# Side-chain replacements in a minibinder against a bacterial CRM domain-containing protein

Target, a bacterial CRM domain-containing protein (possibly a single domain of it): MKNKLSNIKKKALRKKAYSLKPIVMIGQKGLTETVIAEIDSALNIHELIKIRIRGSDKDERIKQCSQIEQQLNADIVHQIGFITVLYRPAPS

Starting minibinder, 89 residues: SVLDRLNRAYARYARRKLRREGIDVDAEEFERYNRRVMLREFAREHPELIEEYERRGDEEAEERLQFAFNRFQLRNGERIAREYVRRLQ

Computed backbone of the complex, before any changes:
Amino acid sequence: MKNKLSNIKKKALRKKAYSLKPIVMIGQKGLTETVIAEIDSALNIHELIKIRIRGSDKDERIKQCSQIEQQLNADIVHQIGFITVLYRPAPS
Amino acid sequence: SVLDRLNRAYARYARRKLRREGIDVDAEEFERYNRRVMLREFAREHPELIEEYERRGDEEAEERLQFAFNRFQLRNGERIAREYVRRLQ
Repeated sequence: MKNKLSNIKKKALRKKAYSLKPIVMIGQKGLTETVIAEIDSALNIHELIKIRIRGSDKDERIKQCSQIEQQLNADIVHQIGFITVLYRPAPS
Repeated sequence: SVLDRLNRAYARYARRKLRREGIDVDAEEFERYNRRVMLREFAREHPELIEEYERRGDEEAEERLQFAFNRFQLRNGERIAREYVRRLQ
């Protein structure tokens, strides 16, 4: 059973993410295998990242974020407009 | 700079991977080598993005630079790390 990230932890992570700039973009082609690999690798390297989602309406953005959580076992720390903050700590 | 931050993160990640393989390298020497080679090769591949960022300095130019650099590191980072290890031998 997946442990949910606490609200206190999310708040701390949102603060840390404030100065970050997006390093992966989901473009008009959507959440492709290539983009999924980019996000996975970026999470391996940085653990806390910001991504930009373009070319999607709100419902599609929600679906894409749910897919990222599910496929990559990542947590959504913050989502506002076209920006999503993702967190996945590296294994020890 | 933003590229320096991304590069340092990659270097730490790459060093962790090497350590899991039993290869222990000096953190400062590896980071210095990786920064030099990575930025040089990136500038050769994407001079226009660097020029645009230097000229405009805005968020859009910075984001394009970051997207391209992240992809460049994914394509080239392991090779660059392996080249460093080979030079130690």

The target site combines a loop (L20 to I23), strand residues (V24, M25, R52, R54) and a helical face (E38, S41, A42, N44, I45, H46). In the starting design, binder helix 1 lies against target N44 and I45, while helix 4 runs along target K21 to M25 and reaches E38 and R52.

None of these binders has been made or assayed; all structures and effects on binding are computed. Each variant is built on and compared with the current lead, the best design up to that point, which is initially the starting design.

## 1. Y13→T

Replacing Y13 in binder helix 1 with threonine leaves predicted affinity about the same. The tyrosine rests on target N44 and I45, whereas the shorter threonine reaches only I45. Elsewhere, binder Q66 gains a hydrogen bond to the backbone of target K21, and binder L74 meets target A37, possibly offsetting the loss. The starting design remains the current lead.

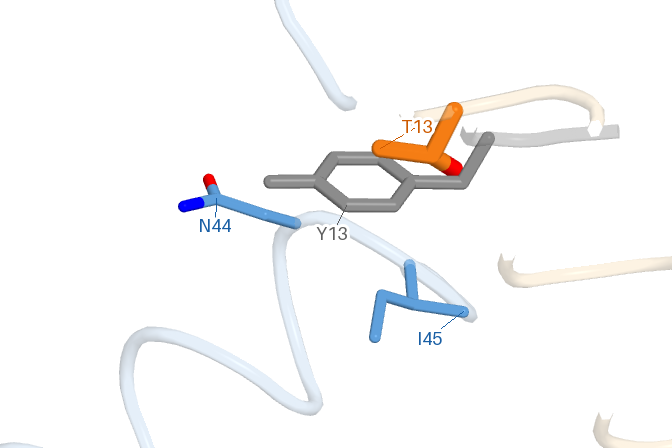
Y13→T beside target N44 and I45, with the old side chain in gray, the new one in orange and target residues in blue. Throughout, dashed lines are the polar contacts of just the one model drawn; the discussion ignores those that don't recur across predictions.

## 2. Q66→Y

With Q66→Y in helix 4, predicted affinity increases greatly. Glutamine contacts target K21 and I23; tyrosine contacts only K21, and binder E62 now forms a salt bridge with that lysine. A plausible reading is that the rigid, largely nonpolar ring supports the hydrocarbon stem of K21 and helps position its charged tip. This variant becomes the current lead.

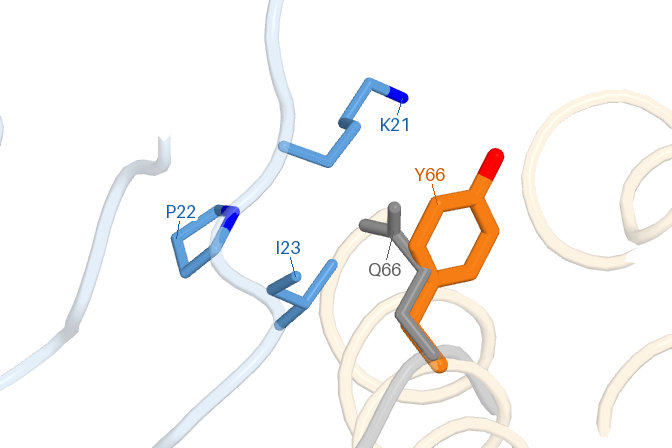
Q66→Y with target K21, P22 and I23.

## 3. A9→M

The helix 1 replacement A9→M decreases predicted affinity. Alanine only grazes target I45 and H46, while methionine settles against H46. The added contact does not explain the decline, although a long nonpolar chain may be awkward to accommodate here. A9 stays.

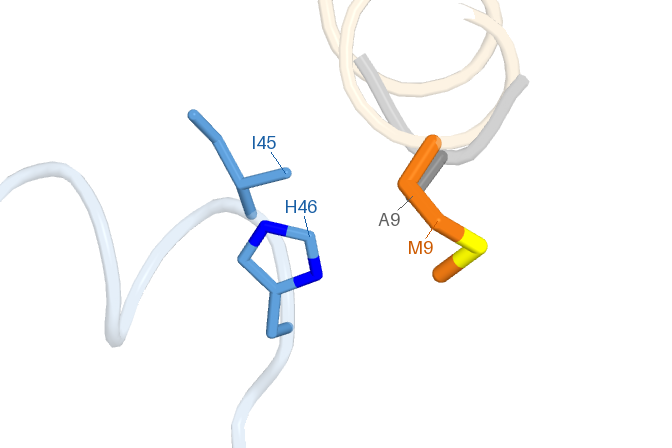
A9→M near target I45 and H46.

## 4. Y66→M

When methionine replaces Y66, predicted affinity decreases. Both side chains lie against target K21, but binder L6 loses its contact with target I23. Methionine is more flexible than tyrosine and may brace the loop less firmly. The current lead keeps Y66.

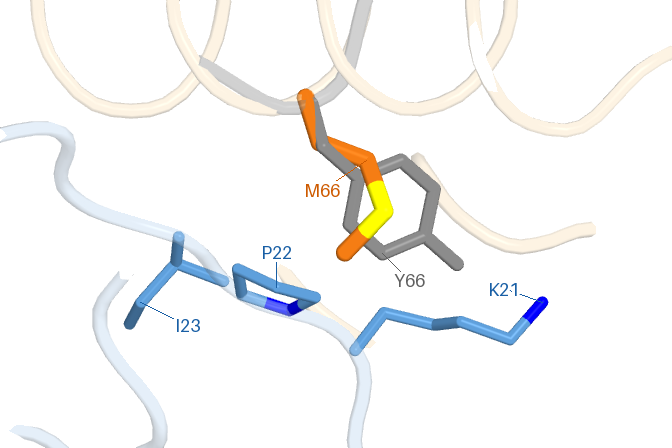
Y66→M beside target K21, P22 and I23.

## 5. N70→Q

Lengthening N70 in helix 4 to glutamine decreases predicted affinity. Glutamine preserves the hydrogen bond to the backbone of target I23 and adds one to target E38, but binder L6 parts from I23. The new bond may not repay the lost packing and the cost of stripping water from polar groups. The replacement is dropped.

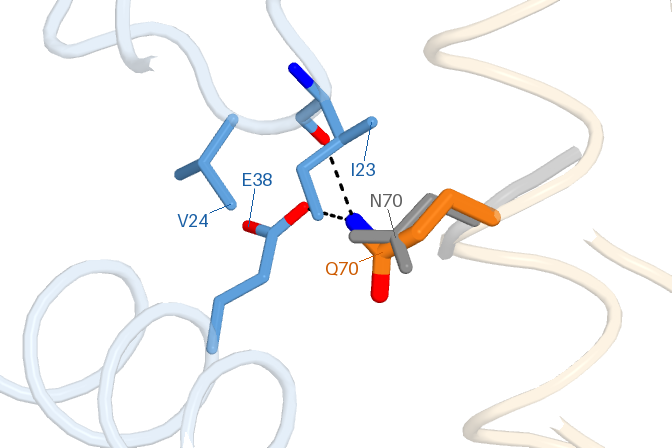
N70→Q with target I23, V24 and E38.

## 6. A43→R and Y66→L

Together, A43→R in helix 2 and Y66→L in helix 4 increase predicted affinity. Binder position 43 has no persistent target contact as either alanine or arginine, and leucine takes over the tyrosine's contact with target K21. A compact, branched hydrocarbon may suit the lysine stem, but the contacts do not account for the gain, and neither replacement is examined alone. Both enter the current lead.

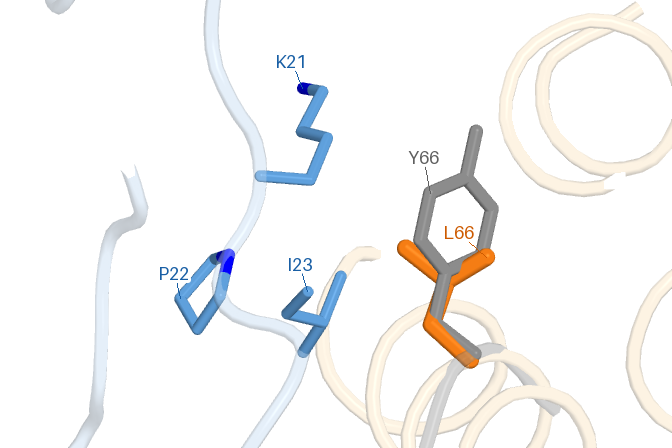
Y66→L beside target K21, P22 and I23.

## 7. Y13→H

Histidine in place of Y13 makes little difference to predicted affinity. Its smaller ring covers target N44 and I45 as the tyrosine does, suggesting that either polar aromatic side chain suits this part of the target helix. Y13 is retained.

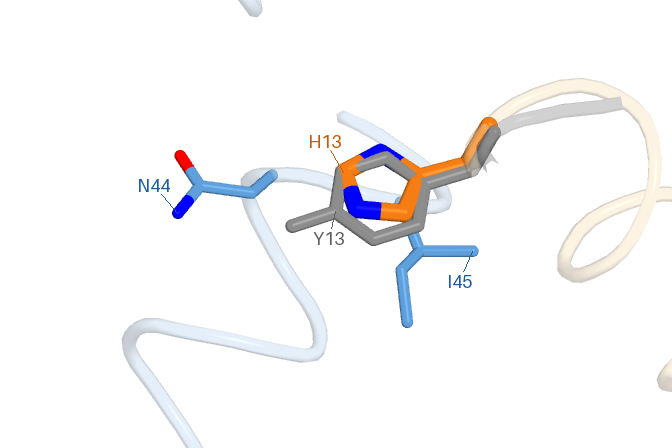
Y13→H next to target N44 and I45.

## 8. N70→K

With N70→K, predicted affinity decreases sharply. Asparagine touches target I23 and hydrogen-bonds to its backbone. Lysine gives up that bond, lies against target I23 and A42, and hydrogen-bonds to target H46. Binder L6 also loses target I23, and binder E63 loses target P22. Placing a charge among largely nonpolar neighbors is probably costly and may disturb the surrounding fit. The variant is discarded.

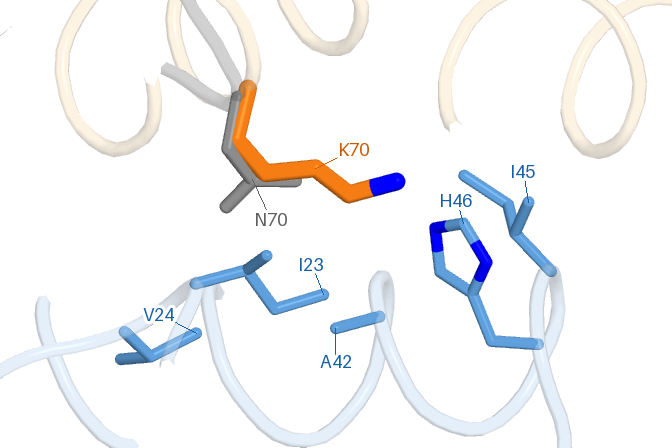
N70→K among target I23, V24, A42, I45 and H46.

## 9. A9→N

After A9→N, predicted affinity is essentially unchanged. Where alanine only brushes the target, asparagine rests against target H46 and hydrogen-bonds to it. Binder L6 also reaches H46, and binder N70 gains a hydrogen bond to target E38. These polar bonds may simply replace comparable ones to water. The current lead keeps alanine.

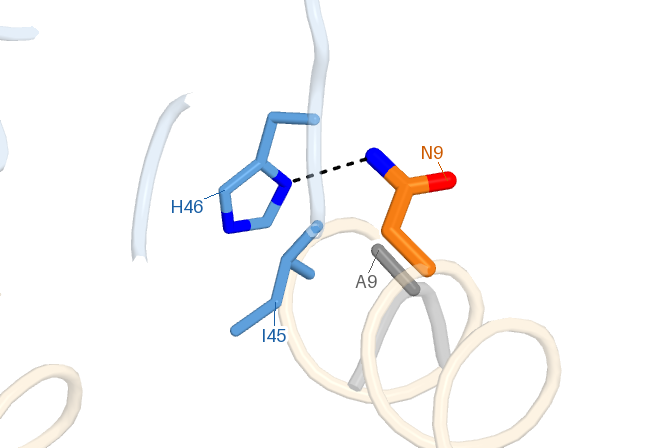
A9→N near target I45 and H46.

## 10. Y13→M

Exchanging Y13 for methionine decreases predicted affinity. Contact with target I45 persists, but that with N44 disappears. Binder L74 gains target A37, while binder N70 no longer packs against target I23. Threonine also gives up N44, without penalty, so that loss alone is an insufficient explanation; methionine's flexibility or lower polarity may contribute. Y13 stays.

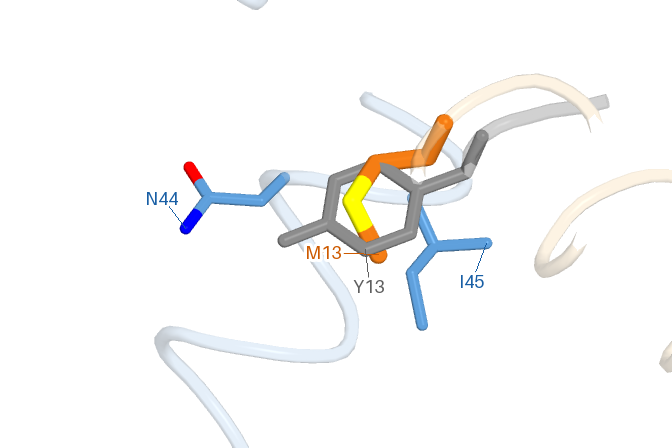
Y13→M with target N44 and I45.

## 11. R16→Q

R16→Q in helix 1 has no appreciable effect on predicted affinity. Arginine skims target N44 and I45, and glutamine makes no lasting contact, consistent with a peripheral position. Binder N70 again loses its packing against target I23, here without evident cost. The replacement is not carried forward.

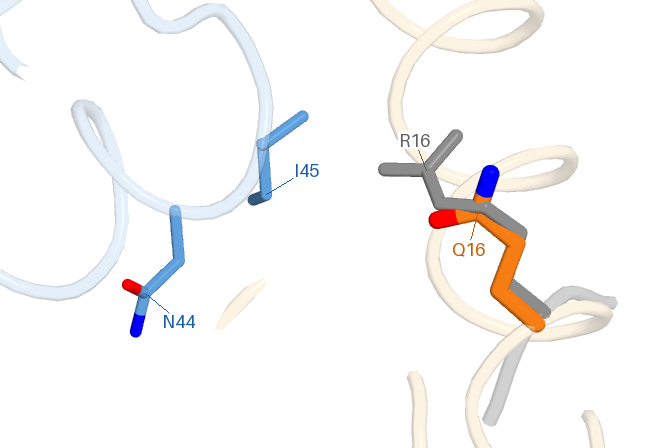
R16→Q near target N44 and I45.

## 12. L6→M

With methionine replacing L6 in helix 1, predicted affinity holds about steady. Either side chain meets target I23, so this nonpolar contact appears to accept both a branched and an unbranched partner of similar size. The current lead retains L6.

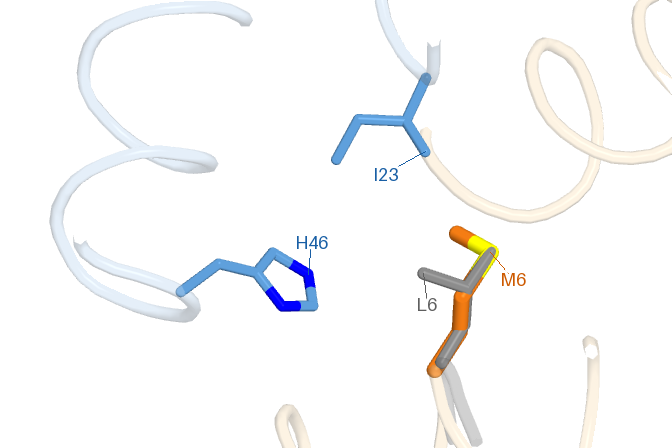
L6→M beside target I23 and H46.

## 13. F67→R

The helix 4 replacement F67→R decreases predicted affinity. Phenylalanine spans target P22, I23, V24 and M25, of which arginine keeps only I23 and M25. The salt bridge to target K21 also shifts from binder E62 to binder E59. A flat hydrophobic ring probably matches this nonpolar stretch better than a flexible, charged chain. F67 is kept.

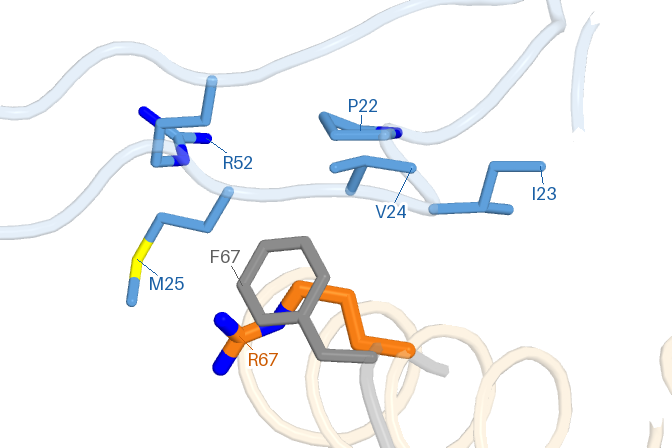
F67→R with target P22, I23, V24, M25 and R52.

## 14. R71→Q

Changing R71 in helix 4 to glutamine leaves predicted affinity roughly level. In the current lead, arginine makes only glancing contact with target E38, whereas glutamine sits against it. A positive charge thus seems dispensable here, at least in this background. R71 remains.

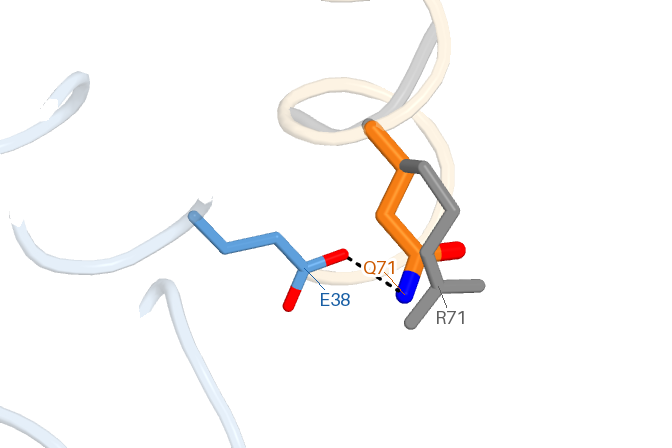
R71→Q next to target E38.

## 15. Y10→F and F67→R

When Y10→F in helix 1 is combined with F67→R, predicted affinity decreases. Binder position 10 still contacts target I45 without its hydroxyl. R67 touches target I23, V24 and M25 but loses P22, and the salt bridge between binder E62 and target K21 is absent. Because F67→R is unfavorable alone in variant 13, it could account for the decline; Y10→F offers no evident rescue. Neither is adopted.

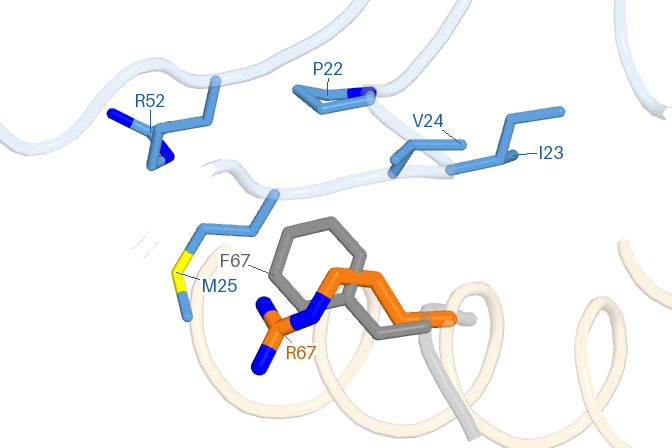
F67→R in the paired variant, with target P22, I23, V24, M25 and R52.

## 16. E63→Y

E63→Y in helix 4 gives about the same predicted affinity. Tyrosine maintains the contacts with target P22 and R52 but cannot form the glutamate's salt bridge to R52. Binder F67 now also touches that arginine, so aromatic packing may compensate for the missing charge pair. The current lead keeps E63.

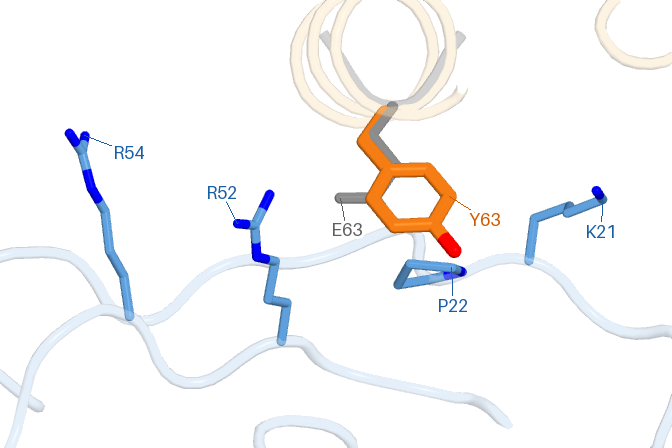
E63→Y among target K21, P22, R52 and R54.

## 17. N70→F

On replacing N70 with phenylalanine, predicted affinity increases. The hydrogen bond to the backbone of target I23 is lost, but the ring contacts target I23, V24, A42 and I45, and binder A9 comes to rest on target H46. Covering this hydrophobic patch between strand and helix apparently outweighs the polar bond, which also fits the declines with glutamine and lysine. F70 joins the current lead.

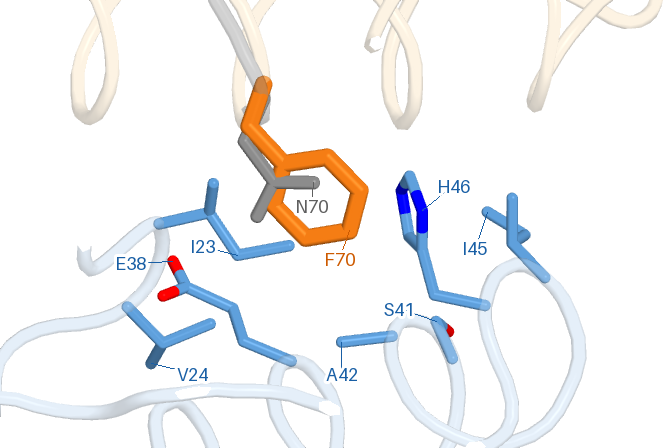
N70→F with target I23, V24, E38, S41, A42, I45 and H46.

## 18. E63→V

Valine in place of E63 decreases predicted affinity. In the current lead, glutamate lies against target P22 and R52 and forms salt bridges with R52 and R54. Valine retains only P22, and a new salt bridge from binder E60 to target R52 does not make up the difference. Unlike tyrosine, valine seems too short to offer packing against R52 in exchange for the charge. E63 stays.

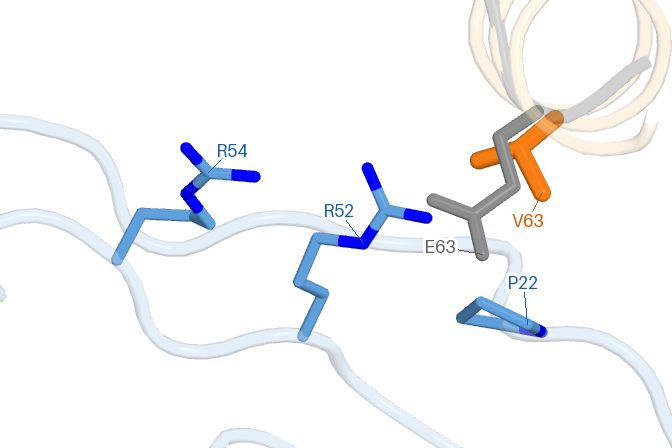
E63→V beside target P22, R52 and R54.

## 19. E63→W and F70→V

The pair E63→W and F70→V produces a large decrease in predicted affinity. Tryptophan keeps contact with target P22 and R52 but forfeits the salt bridges, while valine reaches only target I23. Binder L6, A9 and R71 also lose their packing against target I23, H46 and E38, respectively. Lost charge pairing and an underfilled hydrophobic patch may both contribute, but their effects cannot be separated. Neither replacement is kept.

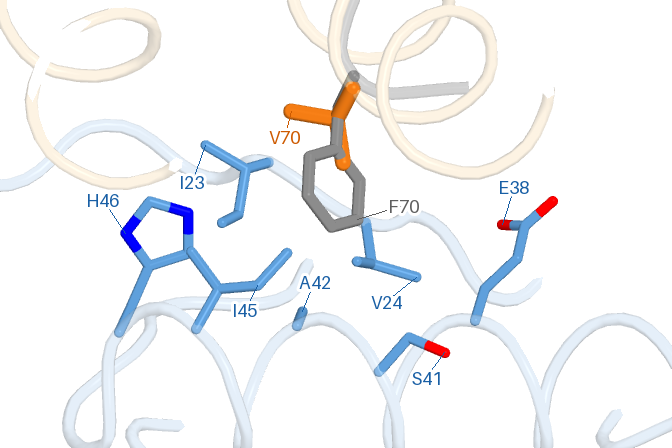
F70→V with target I23, V24, E38, S41, A42, I45 and H46.

## Final design and target preferences

The best design overall is variant 17: SVLDRLNRAYARYARRKLRREGIDVDAEEFERYNRRVMLREFRREHPELIEEYERRGDEEAEERLLFAFFRFQLRNGERIAREYVRRLQ

It differs from the start by A43→R, Q66→L (by way of tyrosine) and N70→F. Its predicted affinity is much higher than that of the starting design, and its interface is modelled with confidence.

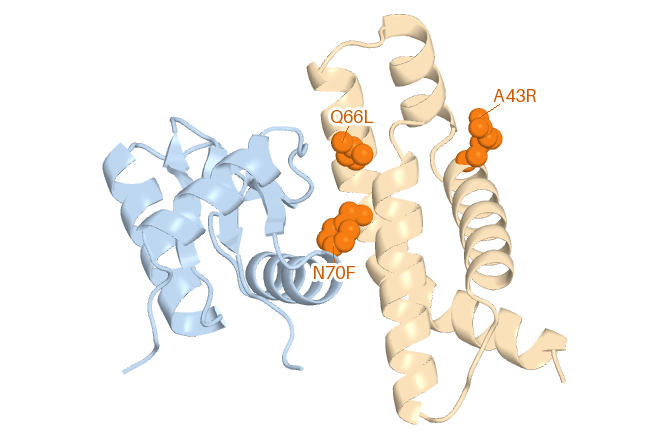
The whole final complex, with the target in pale blue, the binder in pale orange and side chains that differ from the start as orange spheres.

The predictions favor a hydrophobic center on binder helix 4. F67 covers target P22 to M25, and F70 links target I23 and V24 with A42 and I45. At binder position 66, a ring or branched nonpolar side chain against target K21 appears preferable to glutamine or methionine, although the evidence for leucine comes only in combination with R43.

Charged partners surround this center in the final model: binder E62 pairs with target K21, binder E63 with target R52 and R54, and binder R71 with target E38. Nearby, binder L74 rests on target E38 and S41. Position 63 seems to need a side chain that reaches R52. Tyrosine there and glutamine at 71 are each tolerated before F70 is introduced, so not every salt bridge appears essential.

Binder helix 1 supplies a more permissive flank, with L6, A9, Y10 and Y13 facing target I23 and N44 to H46. The predictions accept methionine at 6, asparagine at 9, and threonine or histidine at 13. They disfavor methionine at 9, 13 or 66, valine at 63, arginine at 67, and glutamine or especially lysine at 70. Overall, they favor covering the target's nonpolar center with aromatic rings and keeping charges at the rim, while extra hydrogen bonds bring no evident gain.